# Nanobody design against a VapC family toxin

The target was a VapC family toxin of a type II toxin-antitoxin system from Eubacteriales, possibly one domain of it. The site was largely helical, with contributions from strands and loops. The binder was a 116-residue nanobody, numbered sequentially rather than by an antibody scheme.

Target sequence: MCLDNNIEIVTSTITVEEYLVFPYASGRMEFADNFKRFIAYINIQVIEIDCEIAEQAAKIRGKFKHFKAMDSLQIAEAKVSKCDMFFTNDKQLKQEKELPCMTMDDL

Starting binder: EVQLVESGGGQVETGGSLRLSCQASGSLSDLNNVAWFRQRPGKEREFVATILIIGDVTTYGSSVKGRFTISRDNAKSTVYLQMNSLKPEDTAVYYCYALRGYYGSWGQGTQVTVSS

Predicted starting complex, target first:
């Protein structure tokens, strides 16, 4: 079944950093190219952390004390972008009630 | 490494249709996405279409959107490219590509020739 191809998928610059660590550590730059190709052709939007997102993350951590900073930043990015799907490698975020969208498995 | 085998290429007249197949060696559910690229004579390989396996999200290159459809059959571990309203500009070697984690795999390609 072919679903709606107008789905908006976003990810965090945090996720980009995390995925690129291994290519740089290993010297396998084709891995970085493969990741970048995936982002581009699936049309995943990479959201930067600006002041609006930082403030939203602070509100989340102030209300829900169990969140780590990186989790709250990613939840804030999903909320601000109003995405349909959020690309993350964090298994806890995949189950997070405060995340306002579906997640997709990491690479 | 995923092995990919393309089929379905050939010659067709302008306005005709072809359906390309890409059979993967393992389950499609192990892949992030499967894509088609093409290389026209004298040009670099260019993106045609992709399907994200989770959620079946599809994306198309601007030159083929509305004419080509990517789809899959999990039972056959196969991804299809239905090509309609073919033009001579669609003449190319079409390559299947699959991503699993950091590892990209390419098929050997299949020739599509669209005659005037």
């Amino acid at each position: 079944m072919c679903l709606d191809n107008n789905i908006e998928i976003v990810t965090s610059t945090i996720t980009v950093e995390e995925y690129l660590v291994f290519p740089y550590a290993s010297g396998r730059m084709e891995f970085a190219d493969n990741f970048k190709r995936f982002i581009a052709y699936i049309n995943i939007q990479v959201i930067e952390i600006d002041c609006e997102i930082a403030e939203q993350a602070a509100k989340i951590r102030g209300k829900f004390k169990h969140f780590k900073a990186m989790d709250s930043l990613q939840i804030a990015e999903a909320k601000v972008s109003k995405c349909d799907m959020f690309f993350t490698n964090d298994k806890q975020l995949k189950q997070e009630k405060e995340l306002p969208c579906m997640t997709m498995d990491d690479l | 490494e995923v092995q990919l085998v393309e089929s379905g290429g050939g010659q067709v007249e302008t306005g005709g249709s072809l359906r390309l197949s890409c059979q993967a060696s393992g389950s499609l559910s192990d892949l992030n996405n499967v894509a088609w690229f093409r290389q026209r004579p004298g040009k670099e390989r260019e993106f045609v279409a992709t399907i994200l396996i989770i959620g079946d999200v599809t994306t198309y290159g601007s030159s083929v959107k509305g004419r080509f459809t990517i789809s899959r059959d999990n039972a056959k571990s196969t991804v299809y490219l239905q090509m309609n309203s073919l033009k001579p500009e669609d003449t190319a070697v079409y390559y299947c590509y699959a991503l699993r984690g950091y590892y990209g795999s390419w098929g050997q390609g299949t020739q599509v020739t669209v005659s005037s």

All structures and binding effects came from computation, not measurement. Each design made substitutions in the best binder so far, called the template, and was compared with it.

## 1. Tyr102Gln

In CDR3, binder Tyr102 lay against target Tyr19, Phe22, Pro23 and Phe31, hydrogen bonding to the Tyr19 backbone and, through its own backbone, to Asn34. Owing to Tyr102Gln, the modelled complex weakened greatly. No reliable pose emerged. Glutamine could donate hydrogen bonds but probably could not fill this aromatic patch.

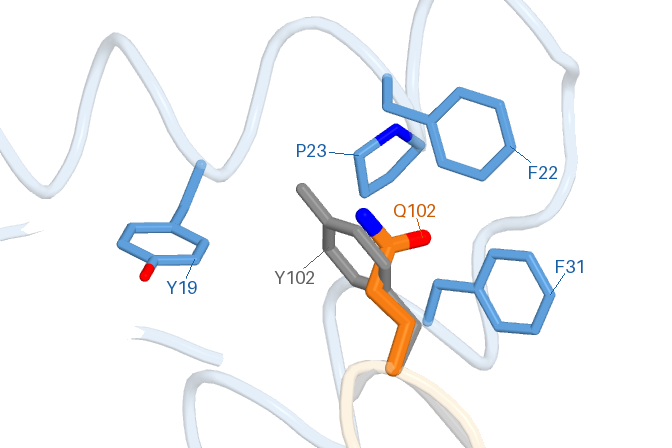
Tyr102Gln (old side chain gray, new orange) overlaid on the template pose, with target Tyr19, Phe22, Pro23 and Phe31 in blue. Dashes in these pictures mark polar contacts in a single prediction; the discussion ignores those that don't recur across predictions.

## 2. Tyr97Phe

Binder Tyr97, also in CDR3, hydrogen bonded to target Asn34 and Arg37 and rested against the latter. Tyr97Phe was predicted to be highly detrimental to binding. The variant found no dependable placement. Only a hydroxyl had gone, suggesting that its hydrogen bonds mattered.

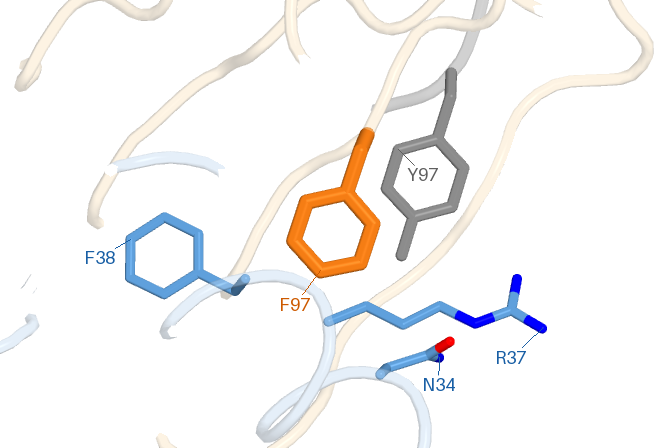
Tyr97Phe beside target Asn34, Arg37 and Phe38.

## 3. Val57Tyr/Gly101Tyr/Tyr102Trp

Binder Val57 in CDR2 touched target Ile7 and Ile9, Gly101 grazed Leu107, and Tyr102 occupied the aromatic patch. Predicted binding resembled that of the template, which was retained.

Tyr57 kept only target Ile7, while Tyr101 reached Met104 and hydrogen bonded to Asp105. Trp102 preserved the hydrogen bonds and most of the packing, plausibly because it also combined a ring with a donor. Gains and losses may have cancelled.

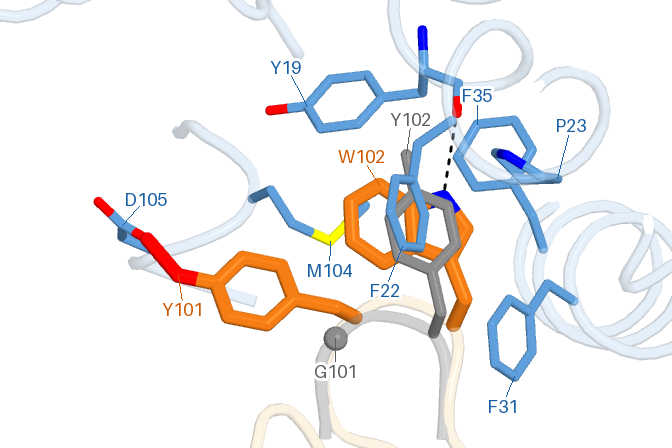
Tyr102Trp and Gly101Tyr with target Tyr19, Phe22, Phe31, Met104 and Asp105.

## 4. Asn33Gly/Leu52Phe/Ile54Lys

Binder Asn33 (CDR1) and Leu52 (CDR2) both contacted target Phe38 and Ile42; Leu52 also met Met104, and Ile54 brushed Asp105. With these substitutions, the binder was expected to bind less readily.

The pose moved. Gly33 lost its packing, Phe52 traded target Met104 for Ile9 and Leu107, and Lys54 hydrogen bonded to the Asp105 backbone. The new contacts apparently did not repay the disturbance.

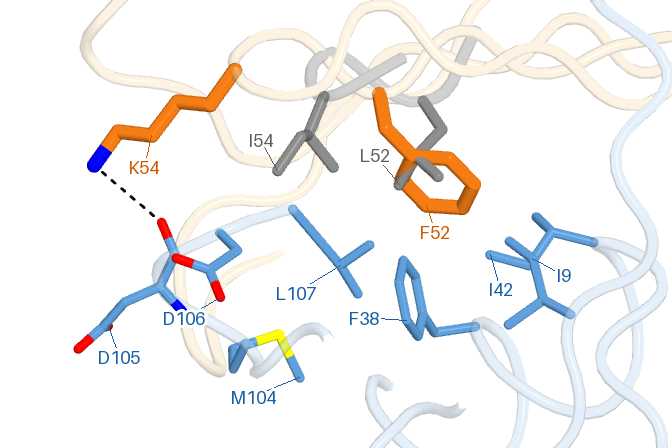
Leu52Phe and Ile54Lys with target Ile9, Phe38, Ile42, Asp105 and Leu107.

## 5. Thr50Asp/Leu52Lys/Tyr103Glu

Binder Thr50 sat against target Tyr41 and Ile42, Leu52 against Phe38, Ile42 and Met104, and Tyr103 against Phe31. This variant was modelled to bind much more loosely. It had no credible pose, perhaps because burying charges against nonpolar side chains was costly.

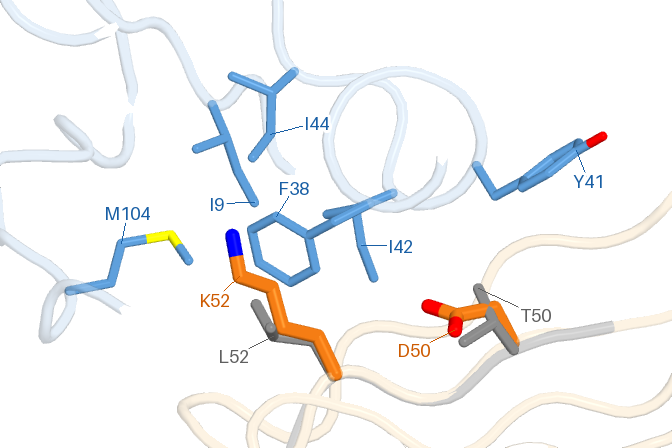
Leu52Lys and Thr50Asp overlaid on the template pose near target Phe38, Tyr41 and Ile42.

## 6. Tyr102Phe

The ring of binder Tyr102 filled the aromatic patch, and its hydroxyl reached the target's Tyr19 backbone. In the prediction, Tyr102Phe performed far worse than the template. No pose could be trusted. Taken with glutamine and tryptophan, this suggested a need for both ring and donor.

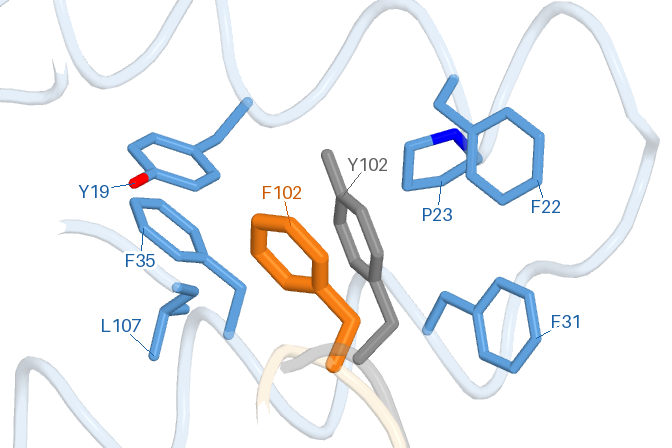
Tyr102Phe overlaid on the template pose near target Tyr19, Phe22, Pro23 and Phe31.

## 7. Leu99Pro/Tyr102Ile/Tyr103Asp

In CDR3, binder Leu99 touched target Asn34 and Phe38, while Tyr102 and Tyr103 shared Phe31. These substitutions sharply weakened the computed complex. Its arrangement was unresolved. Losing both rings was a likely cause, and proline may have distorted the loop.

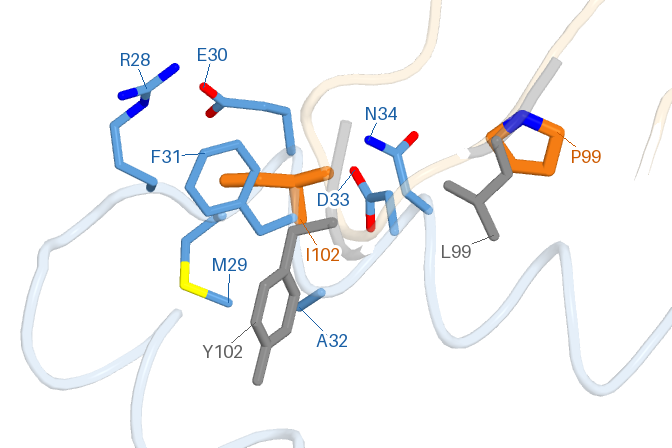
Tyr102Ile and Leu99Pro overlaid on the template pose near target Glu30, Phe31 and Asn34.

## 8. Gly55Ile

Binder Gly55 in CDR2 had no lasting target contact. Gly55Ile was predicted to benefit binding, and the variant became the template.

Ile55 nestled against target Met102 and Leu107, probably burying unused hydrophobic surface. Binder Asn32 also gained a hydrogen bond to the target's Met104 backbone, although Leu52 lost touch with that residue.

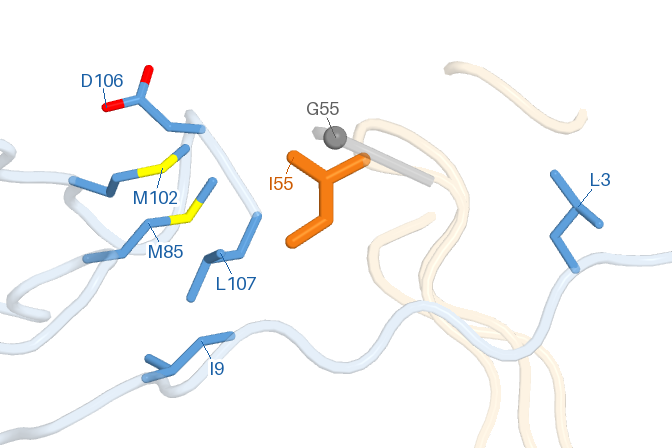
Gly55Ile with target Met85, Met102 and Leu107.

## 9. Ile53Leu/Ile55Leu/Tyr103Pro

Binder Ile53 skimmed target Leu107, Ile55 contacted Met102 and Leu107, and Tyr103 leaned on Phe31. Predicted binding trailed the template's by a wide margin. No convincing pose remained. Proline in CDR3 seemed the harshest change, but the altered branching in CDR2 could not be excluded.

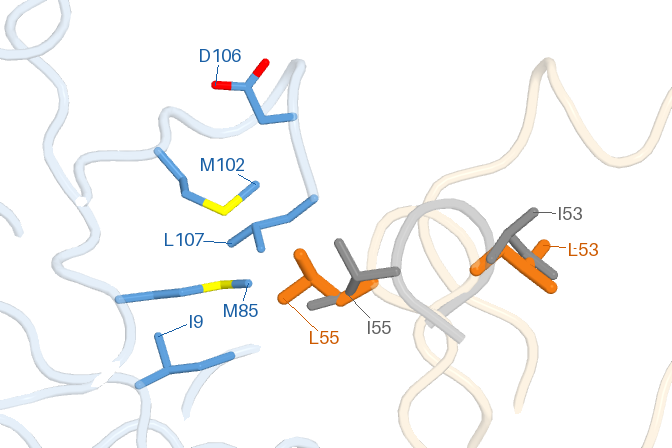
Ile55Leu and Ile53Leu overlaid on the template pose near target Met102 and Leu107.

## 10. Asn32Leu/Ile55Gly/Tyr103Arg

Binder Asn32 in CDR1 hydrogen bonded to the target's Met104 backbone, Ile55 covered Met102 and Leu107, and Tyr103 met Phe31. The variant was expected to bind far less readily. It lacked a reliable pose, and the lost hydrogen bond, lost packing and added charge could each have contributed.

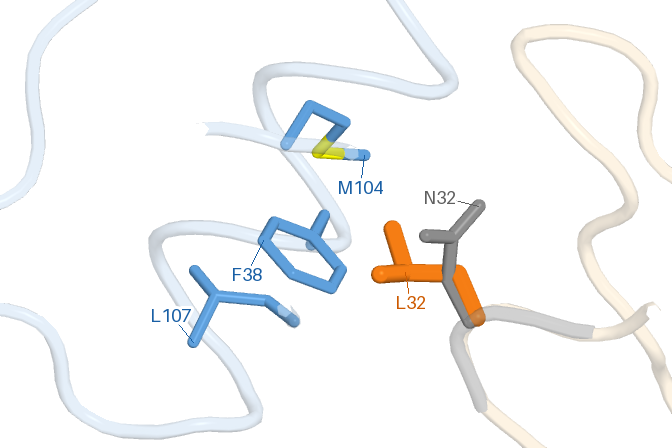
Asn32Leu overlaid on the template pose near target Phe38, Met104 and Leu107.

## 11. Tyr102Val

Binder Tyr102 still contacted target Phe22, Pro23 and Phe31 and the Tyr19 backbone. With Tyr102Val, modelled binding was much looser. No settled pose appeared, consistent with valine offering neither ring nor side-chain donor.

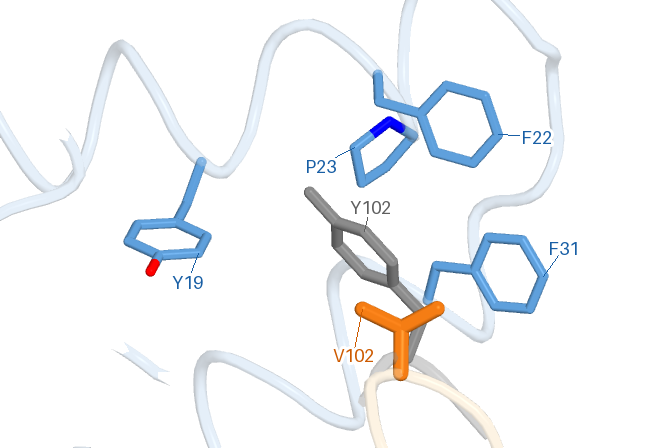
Tyr102Val overlaid on the template pose near target Tyr19, Phe22, Pro23 and Phe31.

## 12. Ile54His/Leu99Phe/Gly101Leu

Binder Ile54 lay against target Asp106 and Leu107, Leu99 against Asn34 and Phe38, and Gly101 only grazed Met104. The variant performed better in the prediction and became the template.

His54 kept the same partners. Phe99 added target Phe35 and Met104, and Leu101 reached Tyr19 and Met104. Fuller hydrophobic packing by CDR3 was a plausible explanation, though no substitution could be credited alone.

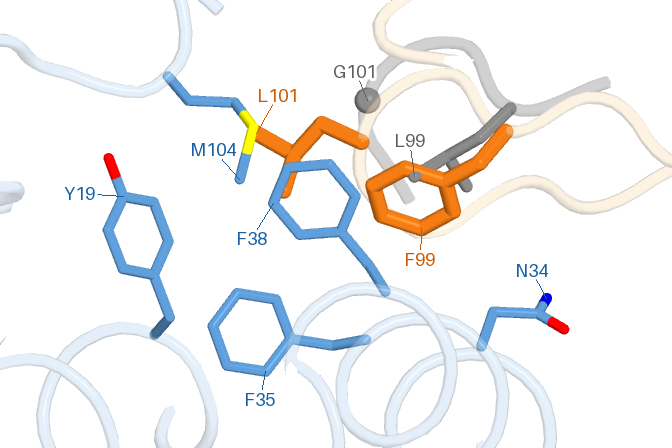
Leu99Phe and Gly101Leu with target Tyr19, Asn34, Phe35, Phe38 and Met104.

## 13. Asn32Leu

Binder Asn32 now touched target Phe38, Met104 and Leu107 and hydrogen bonded to the backbones of the last two. Owing to Asn32Leu, the modelled complex weakened greatly.

Leu32 held no steady contact, the binder shifted, and its Asn33 and Leu52 left target Phe38. Despite the hydrophobic surroundings, the exposed backbone apparently needed a polar partner.

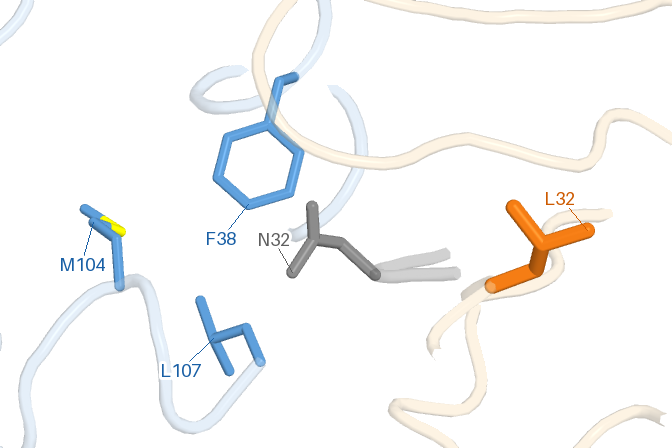
Asn32Leu with target Phe38, Met104 and Leu107.

## 14. Tyr103Phe

Binder Tyr103 rested on target Phe31. Tyr103Phe was predicted to be neutral, and the template stood. Phe103 kept that contact, so this hydroxyl, unlike those at binder positions 97 and 102, seemed dispensable.

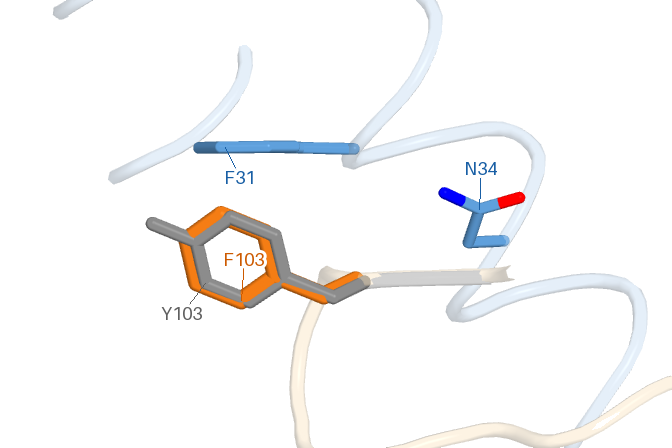
Tyr103Phe with target Phe31 and Asn34.

## 15. Thr50Ser

Binder Thr50 in CDR2 touched target Ile42. Computed binding by the Thr50Ser variant was similar to the template's, so it was not adopted. Ser50 met target Tyr41 instead, as did binder Asn33 and Ala35, perhaps offsetting the missing methyl group.

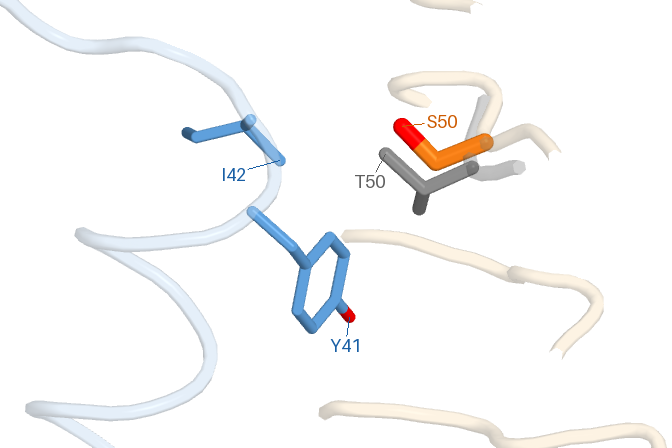
Thr50Ser with target Tyr41 and Ile42.

## 16. Ile55Gly

Binder Ile55 now contacted target Met85, Met102 and Leu107. With Ile55Gly, the binder was expected to bind far less readily.

Gly55 made a backbone hydrogen bond with target Asp106, but the pose slid, pulling binder Phe47 off Tyr41 and Leu52 off Phe38. Mirroring design 8, this suggested that isoleucine anchored CDR2.

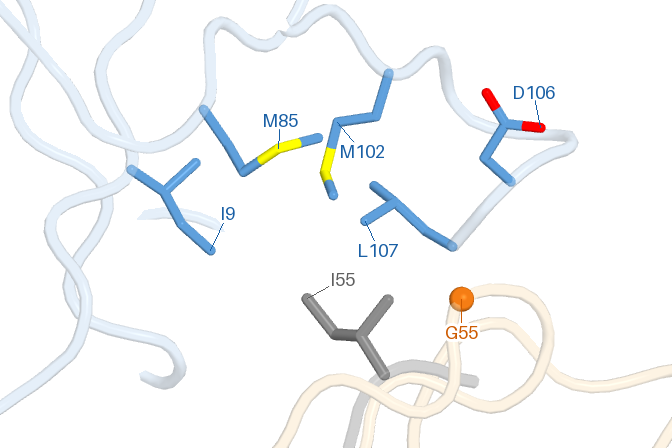
Ile55Gly with target Met85, Met102, Asp106 and Leu107.

## 17. Phe99Glu

Binder Phe99 sat among target Asn34, Phe35, Phe38 and Met104. Phe99Glu was modelled to bind much more loosely. Glu99 retained only Phe38, and its charge probably suited poorly a pocket that had accepted leucine and phenylalanine.

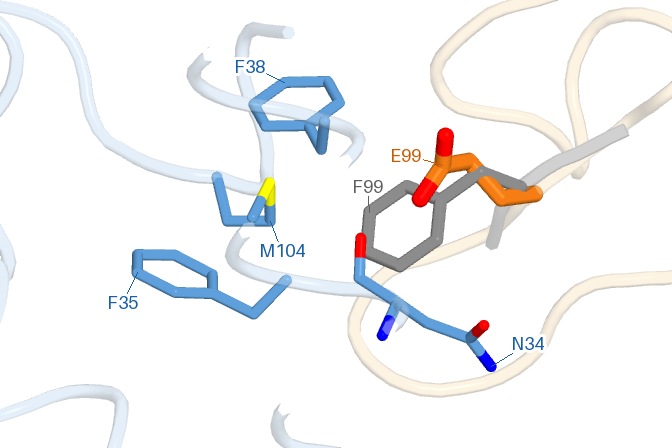
Phe99Glu with target Asn34, Phe35, Phe38 and Met104.

## 18. Asn33Met/Thr59Leu/Tyr103Phe

Binder Asn33 touched target Phe38, Thr59 touched Asn43, and Tyr103 touched Phe31. The variant was predicted to perform worse than the template.

Met33 added target Tyr41 and Ile42, Leu59 moved to Ile42, and Phe103 kept Phe31, but binder Tyr97 lost its hydrogen bond to Arg37. Since Tyr103Phe alone had been neutral, the other substitutions were the likelier cause.

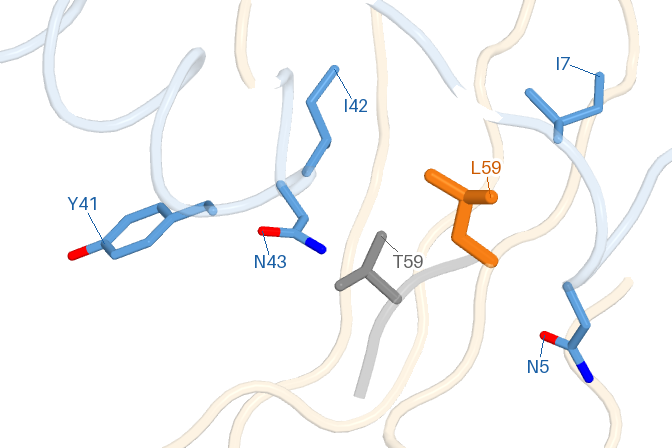
Thr59Leu with target Tyr41, Ile42 and Asn43.

## What the predictions favored

The best binder was design 12, carrying Ile54His/Gly55Ile/Leu99Phe/Gly101Leu. Its predicted binding far exceeded that of the starting binder, although the modelled interface was only moderately certain.

Final binder: EVQLVESGGGQVETGGSLRLSCQASGSLSDLNNVAWFRQRPGKEREFVATILIHIDVTTYGSSVKGRFTISRDNAKSTVYLQMNSLKPEDTAVYYCYAFRLYYGSWGQGTQVTVSS

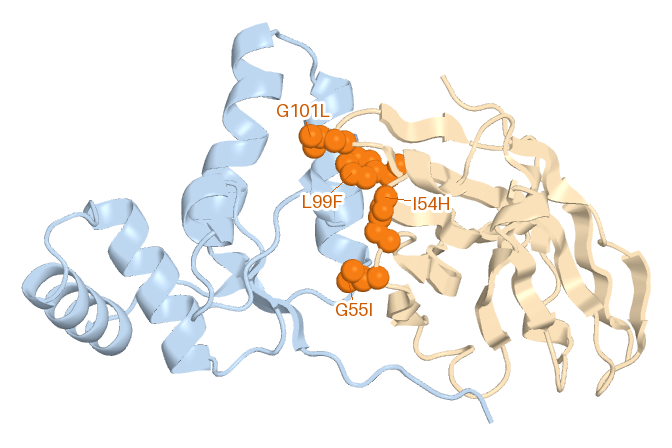
The final complex, with the target pale blue, the binder pale orange and side chains differing from the start as orange spheres.

The predictions favored hydrophobic bulk in two places: isoleucine at binder position 55, against target Met85, Met102 and Leu107, and phenylalanine at 99 with leucine at 101, around target Phe35, Phe38 and Met104. Binder position 103 accepted either tyrosine or phenylalanine against target Phe31.

They also favored precise polar contacts: binder Asn32 to the target's C-terminal backbone, the Tyr97 hydroxyl to target Arg37, and a ring with a donor at binder position 102 for the target's aromatic patch and Tyr19 backbone. The changes to avoid were removing those polar groups, even conservatively, stripping position 55 to glycine, and placing charge against the target's hydrophobic surface.